Mutating a nanobody against ribonuclease P protein component 2

The target is ribonuclease P protein component 2 from a Candidatus Woesearchaeota archaeon.

Target sequence: MRRETEEGKFSMKKIMPSLREKNRYIAYTIKTSKALNEKNAKKAMYDEIVRKLGELEAAKASLLILDDFKEGKGIIKVNNKYKDKVISALMLINELEGSNVNIETQGVSGTIKKLRRKFTN

Starting nanobody, numbered sequentially along the chain: QVQLQESGGGLVQAGGSLRLSCAVSGISVSESTMYWYRQAPGKQRELVAIIYGQVFTAYADSAKGRFTISRDNTKNTVYLQMDNLKPEDTAVYYCNADFDDDEYWGQGTQVTVSS

The two are predicted to dock like this:
């Protein structure tokens, strides 16, 4: 199998059909007994999702972990076609930054405004 | 409200470089899918480059290796670095954003590449 892109750079032909899909926003909560560093937790969570999906699938999913991270709660943007795959990947994450975690999805919305008001304060 | 404003266009000789900027207000470039399009006289508008998601970019075949899309989240600005310009790159270049199923366009900036 031949790789057609460098990390983060993708063929427009492979990506464009996925970019036509509508986006969804997933509210999540990281359950853990240890305080997490926001930047490190986002990076670790991103890396774990990509490890489970693969780089091309993450790009097709338009995967983005938003900067809205407070008190273990945050938002992920994903295209609708990959929403369930990303939710499943989150459920399989059991460790971040060396701490045991359980990541729960709290809701899904088609607009970020409604989700920010309801789930992240 | 949401505004996209392109700048950096102009006249350049073949082989030269230009850097286009798209200053955005009202929405976050980091949370949007950001596009550069171009339209040459008498031709249909064509997609040139995309930056989106966490770290993802994509390019049209005509732009690969010569153009680089980037963004500065602190300035809420998207860039298109265009190197080794050719007369065929002559067009009006448009910045375009997709956020929450809404689409926004800039007014465009003219790039003219002389032989």
């Amino acid at each position: 199998m031949r790789r057609e892109t460098e990390e983060g750079k993708f063929s427009m032909k492979k990506i464009m059909p996925s970019l036509r899909e509508k986006n969804r926003y997933i509210a999540y909560t990281i359950k853990t007994s240890k305080a997490l560093n926001e930047k490190n937790a986002k990076k670790a969570m991103y890396d774990e999702i990509v490890r489970k999906l693969g780089e091309l699938e993450a790009a097709k999913a338009s995967l983005l972990i938003l900067d809205d991270f407070k008190e273990g709660k945050g938002i992920i943007k994903v295209n609708n076609k990959y929403k369930d795959k990303v939710i499943s990947a989150l459920m399989l994450i059991n460790e971040l930054e060396g701490s045991n975690v359980n990541i729960e999805t709290q809701g899904v919305s088609g607009t970020i405004k409604k989700l920010r008001r309801k789930f992240t304060n | 409200q949401v505004q996209l404003q392109e700048s950096g266009g102009g006249l350049v000789q073949a082989g030269g470089s230009l850097r286009l900027s798209c200053a955005v207000s009202g929405i976050s470039v980091s949370e949007s899918t950001m596009y550069w399009y171009r339209q040459a006289p008498g031709k249909q508008r064509e997609l040139v480059a995309i930056i989106y998601g966490q770290v993802f970019t994509a390019y049209a075949d005509s732009a690969k290796g010569r153009f680089t899309i980037s963004r500065d989240n602190t300035k809420n600005t998207v860039y298109l670095q265009m190197d080794n310009l050719k007369p065929e790159d002559t067009a009006v270049y448009y910045c375009n954003a997709d956020f929450d199923d809404d689409e926004y366009w800039g007014q465009g900036t003219q790039v003219t590449v002389s032989s």

All structures and binding outcomes here are computed predictions, not experimental measurements.

The first variant, p.Tyr52Lys + p.Tyr59Gln, scores below the starting nanobody, which stays the parent. In the binder's CDR2, Tyr52 rests against target Ile15, Leu19, Ala59 and Ser62. Lysine gains a salt bridge to target Glu21 and new hydrogen bonds, but packs only against Ile15, suggesting that polar contacts do not compensate for the ring. Binder position 59 only grazes the target either way.

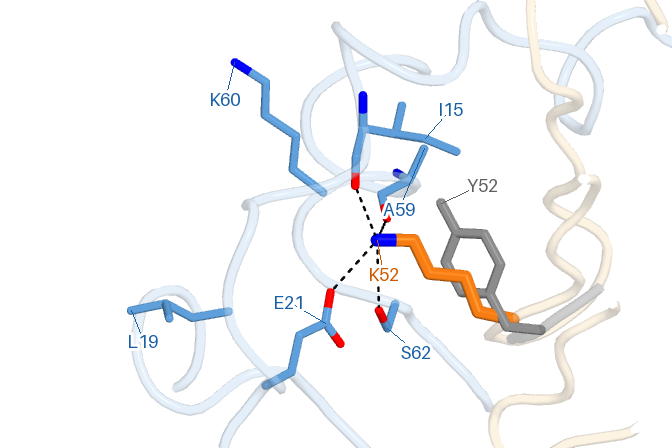
The p.Tyr52Lys site, with the old side chain gray, the new one orange, and target residues including Ile15, Leu19 and Glu21 blue. Each close-up shows one of several predicted models, with close polar atoms joined by dashes; the text goes by what most predictions agree on, which may be fewer bonds.

The pair p.Ile50Val + p.Thr57Ser is predicted to strengthen binding and becomes the parent. The smaller valine still reaches target Met12 and Leu19, and serine preserves the backbone pairing with target Gly8 and Phe10. Binder Ala58 and Tyr59 gain contacts with that phenylalanine, so CDR2 may sit more snugly, though neither mutation can be credited alone.

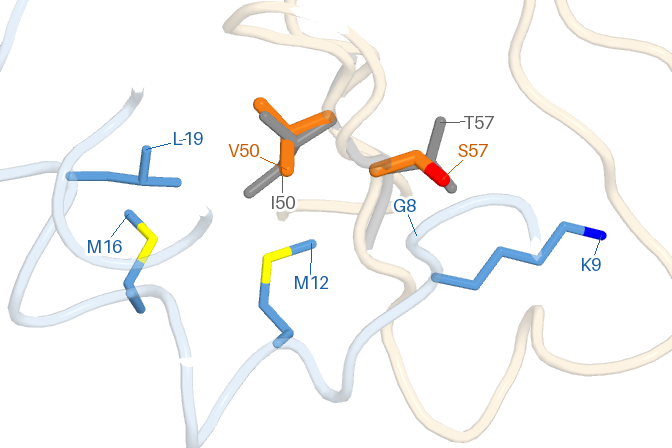
Mutations p.Ile50Val + p.Thr57Ser beside target Gly8, Met12 and Leu19.

Introducing p.Gln54Gly + p.Ala58Ile is expected to reduce affinity greatly, and no reliable complex emerges. In the parent, Gln54 lies against target Tyr46 and Leu64 and hydrogen-bonds to the target backbone, while binder Ala58 nestles among target Phe10, Met12 and Ile15. Glycine removes a packing side chain, and isoleucine may overfill a small space.

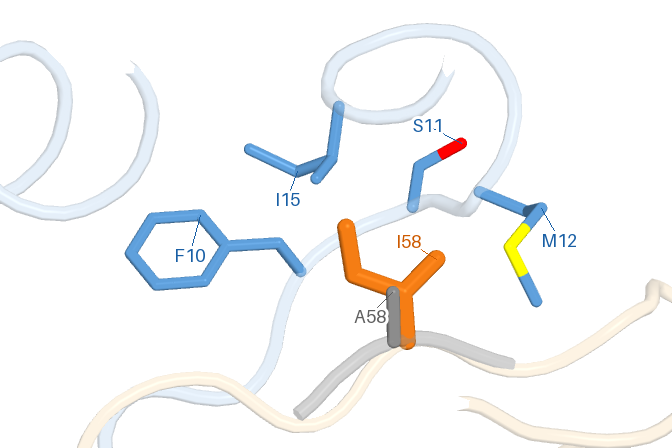
Mutation p.Ala58Ile laid onto the parent's pose, with target Phe10, Met12 and Ile15.

The variant p.Ser30Gly + p.Phe56Lys scores far below the parent. Binder Phe56 covers a hydrophobic patch made of target Phe10, Ala58, Ala59 and Leu63. Lysine instead forms a salt bridge with target Glu55, and binder Tyr52 and Ser57 lose hydrogen bonds. Since binder position 30 hardly engages either way, leaving the patch is the likelier cause.

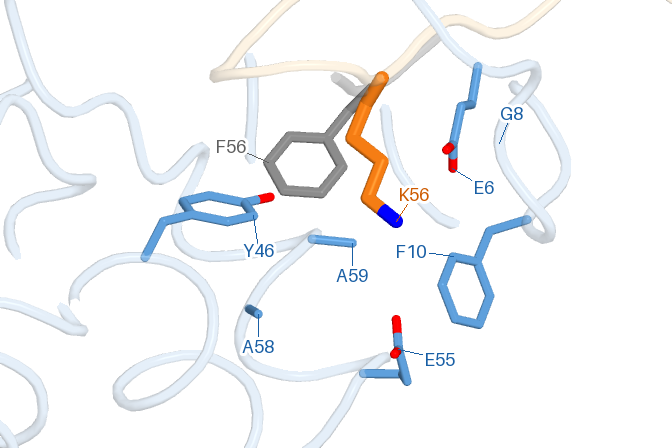
Mutation p.Phe56Lys with target Phe10, Glu55, Ala58 and Ala59.

Combining p.Ser30Phe + p.Tyr59Glu is computed to be favorable, and both are carried forward. In CDR1, phenylalanine packs against target Leu64, which serine only brushed. Glutamate trades tyrosine's backbone hydrogen bonds to target Phe10 and Met12 for a salt bridge with target Lys9. Hydrophobic burial, charge pairing or both could explain the gain.

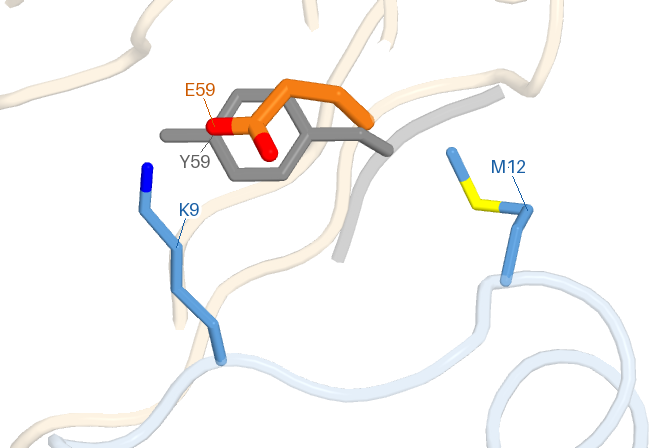
Mutation p.Tyr59Glu near target Lys9 and Met12.

With p.Tyr52Phe + p.Ala58Val, binding is predicted to weaken sharply. Phenylalanine keeps the ring contacts but lacks the hydroxyl to bond with the backbone of target Ala59. Valine adds contact with target Ser11, yet binder Ser57 loses its pairing with target Gly8 and Phe10, perhaps pushed away by the extra bulk. Even conservative mutations can cost hydrogen bonds.

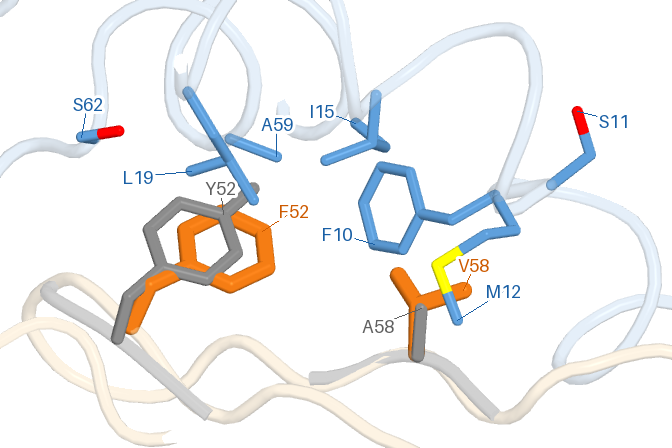
Mutations p.Tyr52Phe + p.Ala58Val among target Phe10, Ser11, Ile15 and Ala59.

The set p.Phe30Tyr + p.Val50Ile + p.Tyr52Phe + p.Phe56Asn is computed to be highly unfavorable. The nanobody docks differently: its residues 50 and 52 leave target Leu19 for the area around target Asp84, and its residues 30 and 56 make no lasting contact. With the whole pose changed, individual effects cannot be separated.

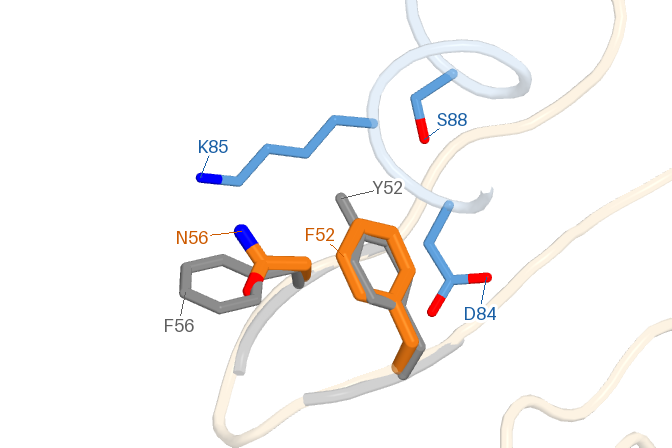
Mutations p.Tyr52Phe + p.Phe56Asn, with the parent laid onto the variant's pose, near target Asp84, Lys85 and Ser88.

In CDR3, p.Asp100Tyr + p.Asp101Phe scores far lower than the parent, leaving the binding mode uncertain. The parent's Asp100 hydrogen-bonds to target Tyr25, and its Asp101 pairs with target Lys22. Aromatic rings remove the charges and add bulk where small acidic groups seem to fit.

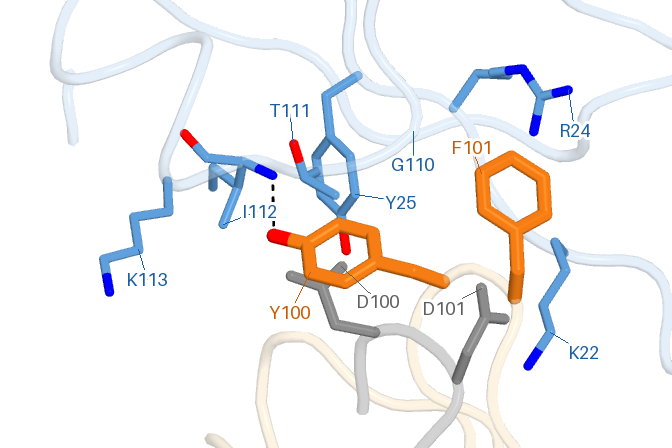
Mutations p.Asp100Tyr + p.Asp101Phe with target Lys22, Tyr25 and Ile112.

A large loss of affinity is expected from p.Phe30Leu + p.Gly53Thr, which cannot be placed reliably. Binder Gly53 skims target Ser62, Leu63 and Leu64, where a branched side chain might crowd the interface or distort the loop. Leucine may also cover target Leu64 less well than phenylalanine.

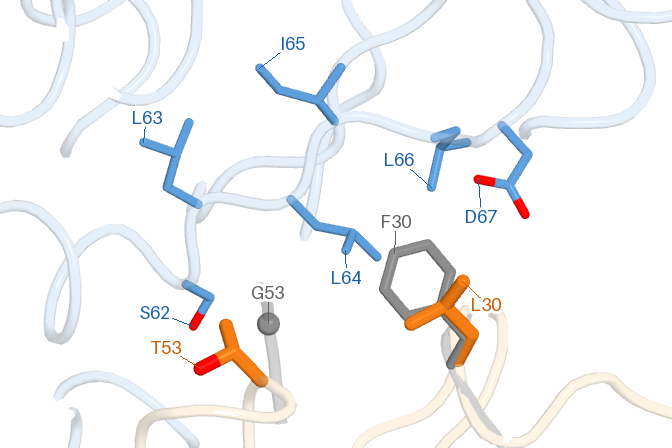
Mutations p.Phe30Leu + p.Gly53Thr overlaid on the parent's pose, beside target Ser62, Leu63 and Leu64.

The variant p.Phe56Ile + p.Glu59Tyr is predicted to weaken binding greatly and has no dependable pose. It gives up the ring on the patch around target Phe10 and the charge facing target Lys9. Earlier parents carry Tyr59, so suspicion falls mainly on isoleucine: hydrophobicity without phenylalanine's shape may not suffice.

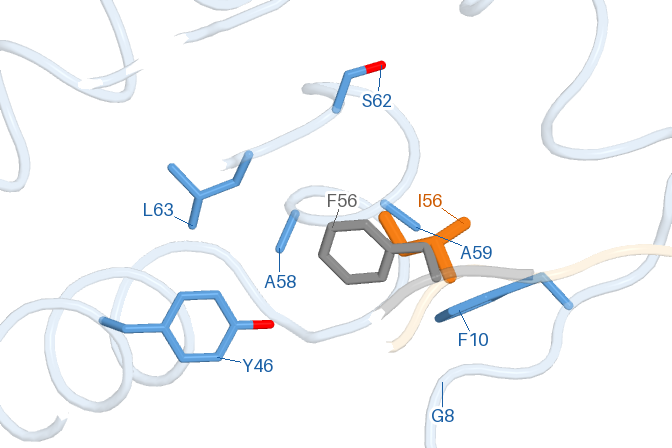
Mutation p.Phe56Ile placed in the parent's pose, among target Phe10, Tyr46 and Leu63.

Together, p.Glu31Gln + p.Tyr35Glu + p.Ser57Asn + p.Glu59Asp score far below the parent, with no clear docking position. Glutamine cannot keep binder Glu31's salt bridge to target Arg116, and binder Glu35 puts a charge where tyrosine grazed target Leu19. The other mutations alter residues that hold target Gly8, Lys9 and Phe10, so the cause stays open.

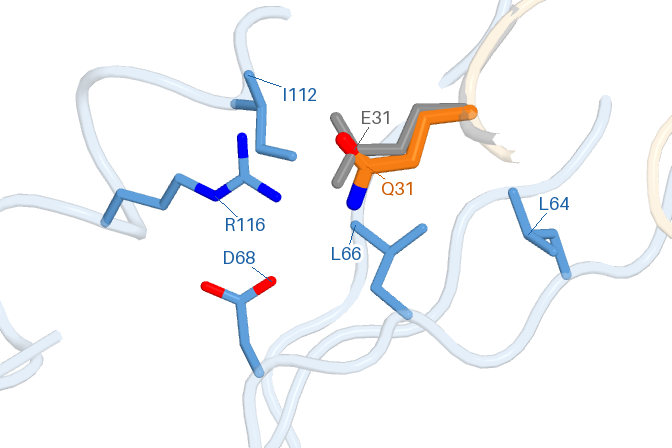
Mutation p.Glu31Gln laid onto the parent's pose, near target Asp68 and Arg116.

The combination p.Glu31Leu + p.Tyr52Arg + p.Gly53Arg + p.Phe56Tyr is computed to be strongly unfavorable, and its geometry is uncertain. It removes the acid facing target Arg116, brings long cations to the largely nonpolar surface around target Leu19 and Leu63, and adds a hydroxyl near target Phe10. Any of these could contribute.

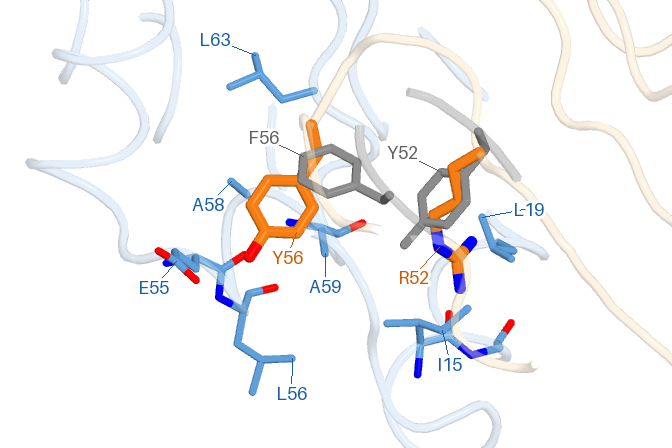
Mutations p.Tyr52Arg + p.Phe56Tyr overlaid on the parent's pose, with target Leu19, Ala59 and Leu63.

The set p.Val55Asn + p.Ser57Thr + p.Glu59Asp + p.Asp98Ser is expected to enhance affinity and becomes the parent. Binder Asp59 keeps the salt bridge to target Lys9 and adds another, plus a backbone hydrogen bond, to target Arg2. The restored Thr57 maintains its backbone pairing, while binder residues 55 and 98 make little or no contact before or after. The arginine contact is a plausible explanation, but no variant isolates it.

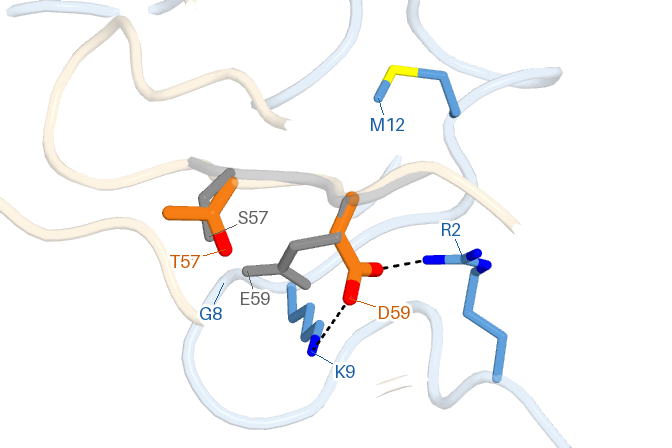
Mutations p.Ser57Thr + p.Glu59Asp beside target Arg2, Gly8 and Lys9.

Against this parent, p.Tyr35Asp + p.Phe99Tyr scores far lower. Both original rings touch the target only lightly, binder Tyr35 near target Leu19 and binder Phe99 near target Tyr25, so direct contacts explain little. Binder Gln54 and Asp100 lose packing and Asp101 loses its salt bridge, hinting that one or both original residues support the loops.

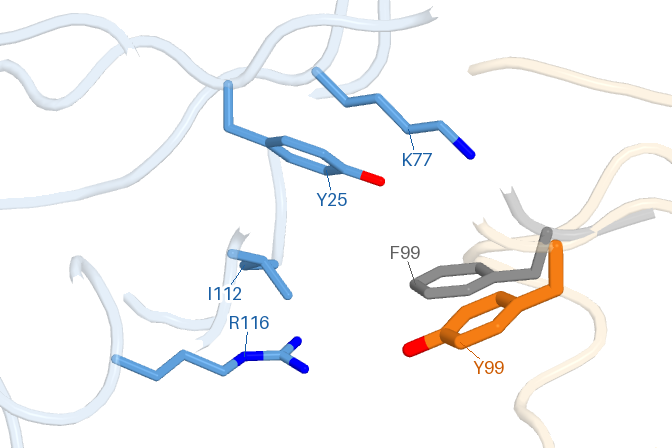
Mutation p.Phe99Tyr with target Tyr25, Lys77, Ile112 and Arg116.

Much weaker binding is predicted for p.Phe30Gly + p.Phe56Asn, with no trustworthy complex. The binder loses one ring from target Leu64 and Asp67 and another from the patch around target Phe10. Glycine and polar asparagine probably cannot replace that buried surface.

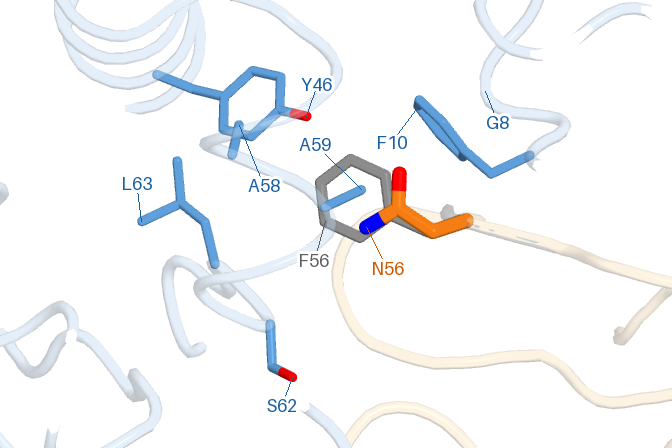
Mutation p.Phe56Asn placed in the parent's pose, with target Phe10, Ala59 and Leu63.

The pair p.Tyr35Met + p.Asn55Arg is computed to be very unfavorable and finds no convincing pose. The parent's Tyr35 only brushes target Met16 and Leu19, as its Asn55 does target Glu7 and Gly8. These faint contacts do not explain the result.

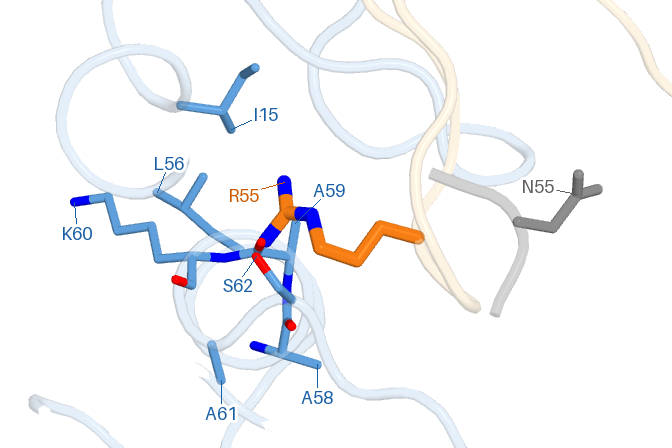
Mutation p.Asn55Arg laid onto the parent's pose, near target Ala59, Lys60 and Ser62.

Affinity is expected to fall steeply with p.Glu31Tyr + p.Ala58Trp, whose placement is unreliable. Tyrosine forfeits the salt bridge to target Arg116, and tryptophan is probably too large for alanine's niche against target Met12 and Ile15.

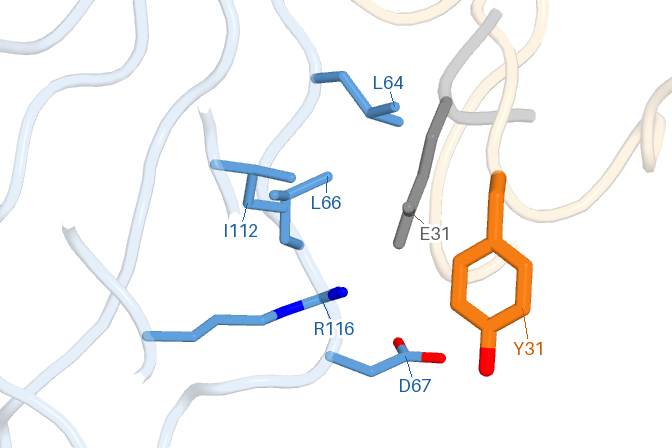
Mutation p.Glu31Tyr beside target Leu66, Asp67 and Arg116.

The variant p.Gln54Gly + p.Thr57Ala + p.Ala58Ile + p.Asp59Tyr scores far below the parent, without a settled pose. It repeats the unfavorable pair at binder positions 54 and 58, trims the residue paired with target Gly8 and Phe10, and removes the acid serving target Arg2 and Lys9. Together these may loosen much of CDR2.

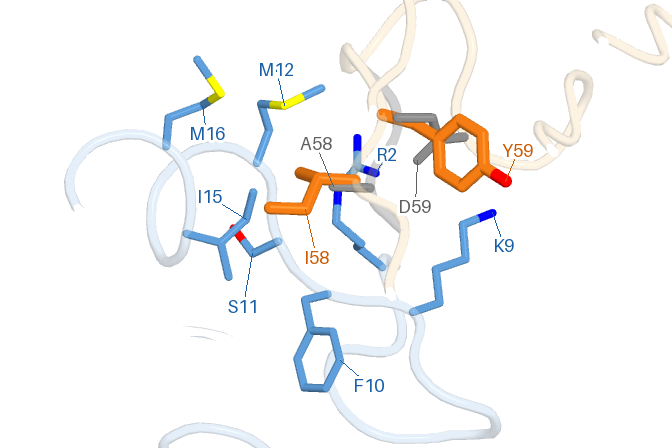
Mutations p.Ala58Ile + p.Asp59Tyr overlaid on the parent's pose, with target Arg2, Lys9, Met12 and Ile15.

The best design overall carries p.Ser30Phe + p.Ile50Val + p.Val55Asn + p.Tyr59Asp + p.Asp98Ser. It scores far above the starting nanobody, and its interface is predicted with confidence.

Final sequence: QVQLQESGGGLVQAGGSLRLSCAVSGISVFESTMYWYRQAPGKQRELVAVIYGQNFTADADSAKGRFTISRDNTKNTVYLQMDNLKPEDTAVYYCNASFDDDEYWGQGTQVTVSS

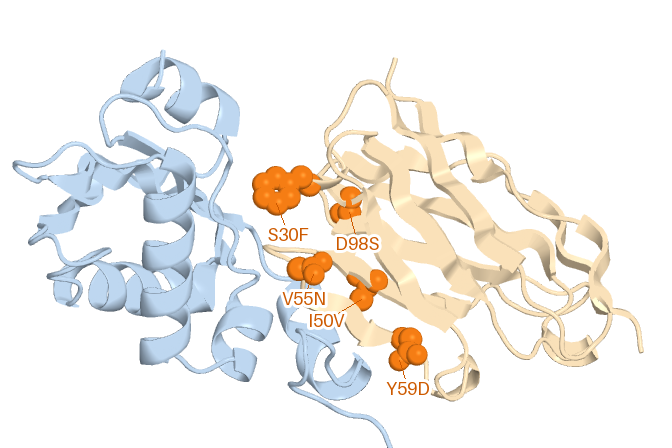
The whole final complex, with the target pale blue, the binder pale orange and side chains that differ from the start as orange spheres.

The predictions favor an interface centered on CDR2, although the preference at each position is inferred from grouped mutations. Binder Phe56 covers the hydrophobic patch around target Phe10, and binder Tyr52 offers both a ring and a hydroxyl. Binder Gln54 and threonine or serine at 57 pair with the target backbone. Around target Met12, the binder does best with aliphatic residues at 47 and 50 and a small alanine at 58, while its Phe30 covers target Leu64.

Around this core, the predictions favor binder acids facing target polar groups: Glu31 with Arg116, Asp59 with Arg2 and Lys9, Asp100 with Tyr25, and Asp101 with Lys22. On the binder, they argue against removing those acids, replacing Tyr52 or Phe56, enlarging Gly53 or Ala58, or treating Tyr35 as free to change because it makes so little contact.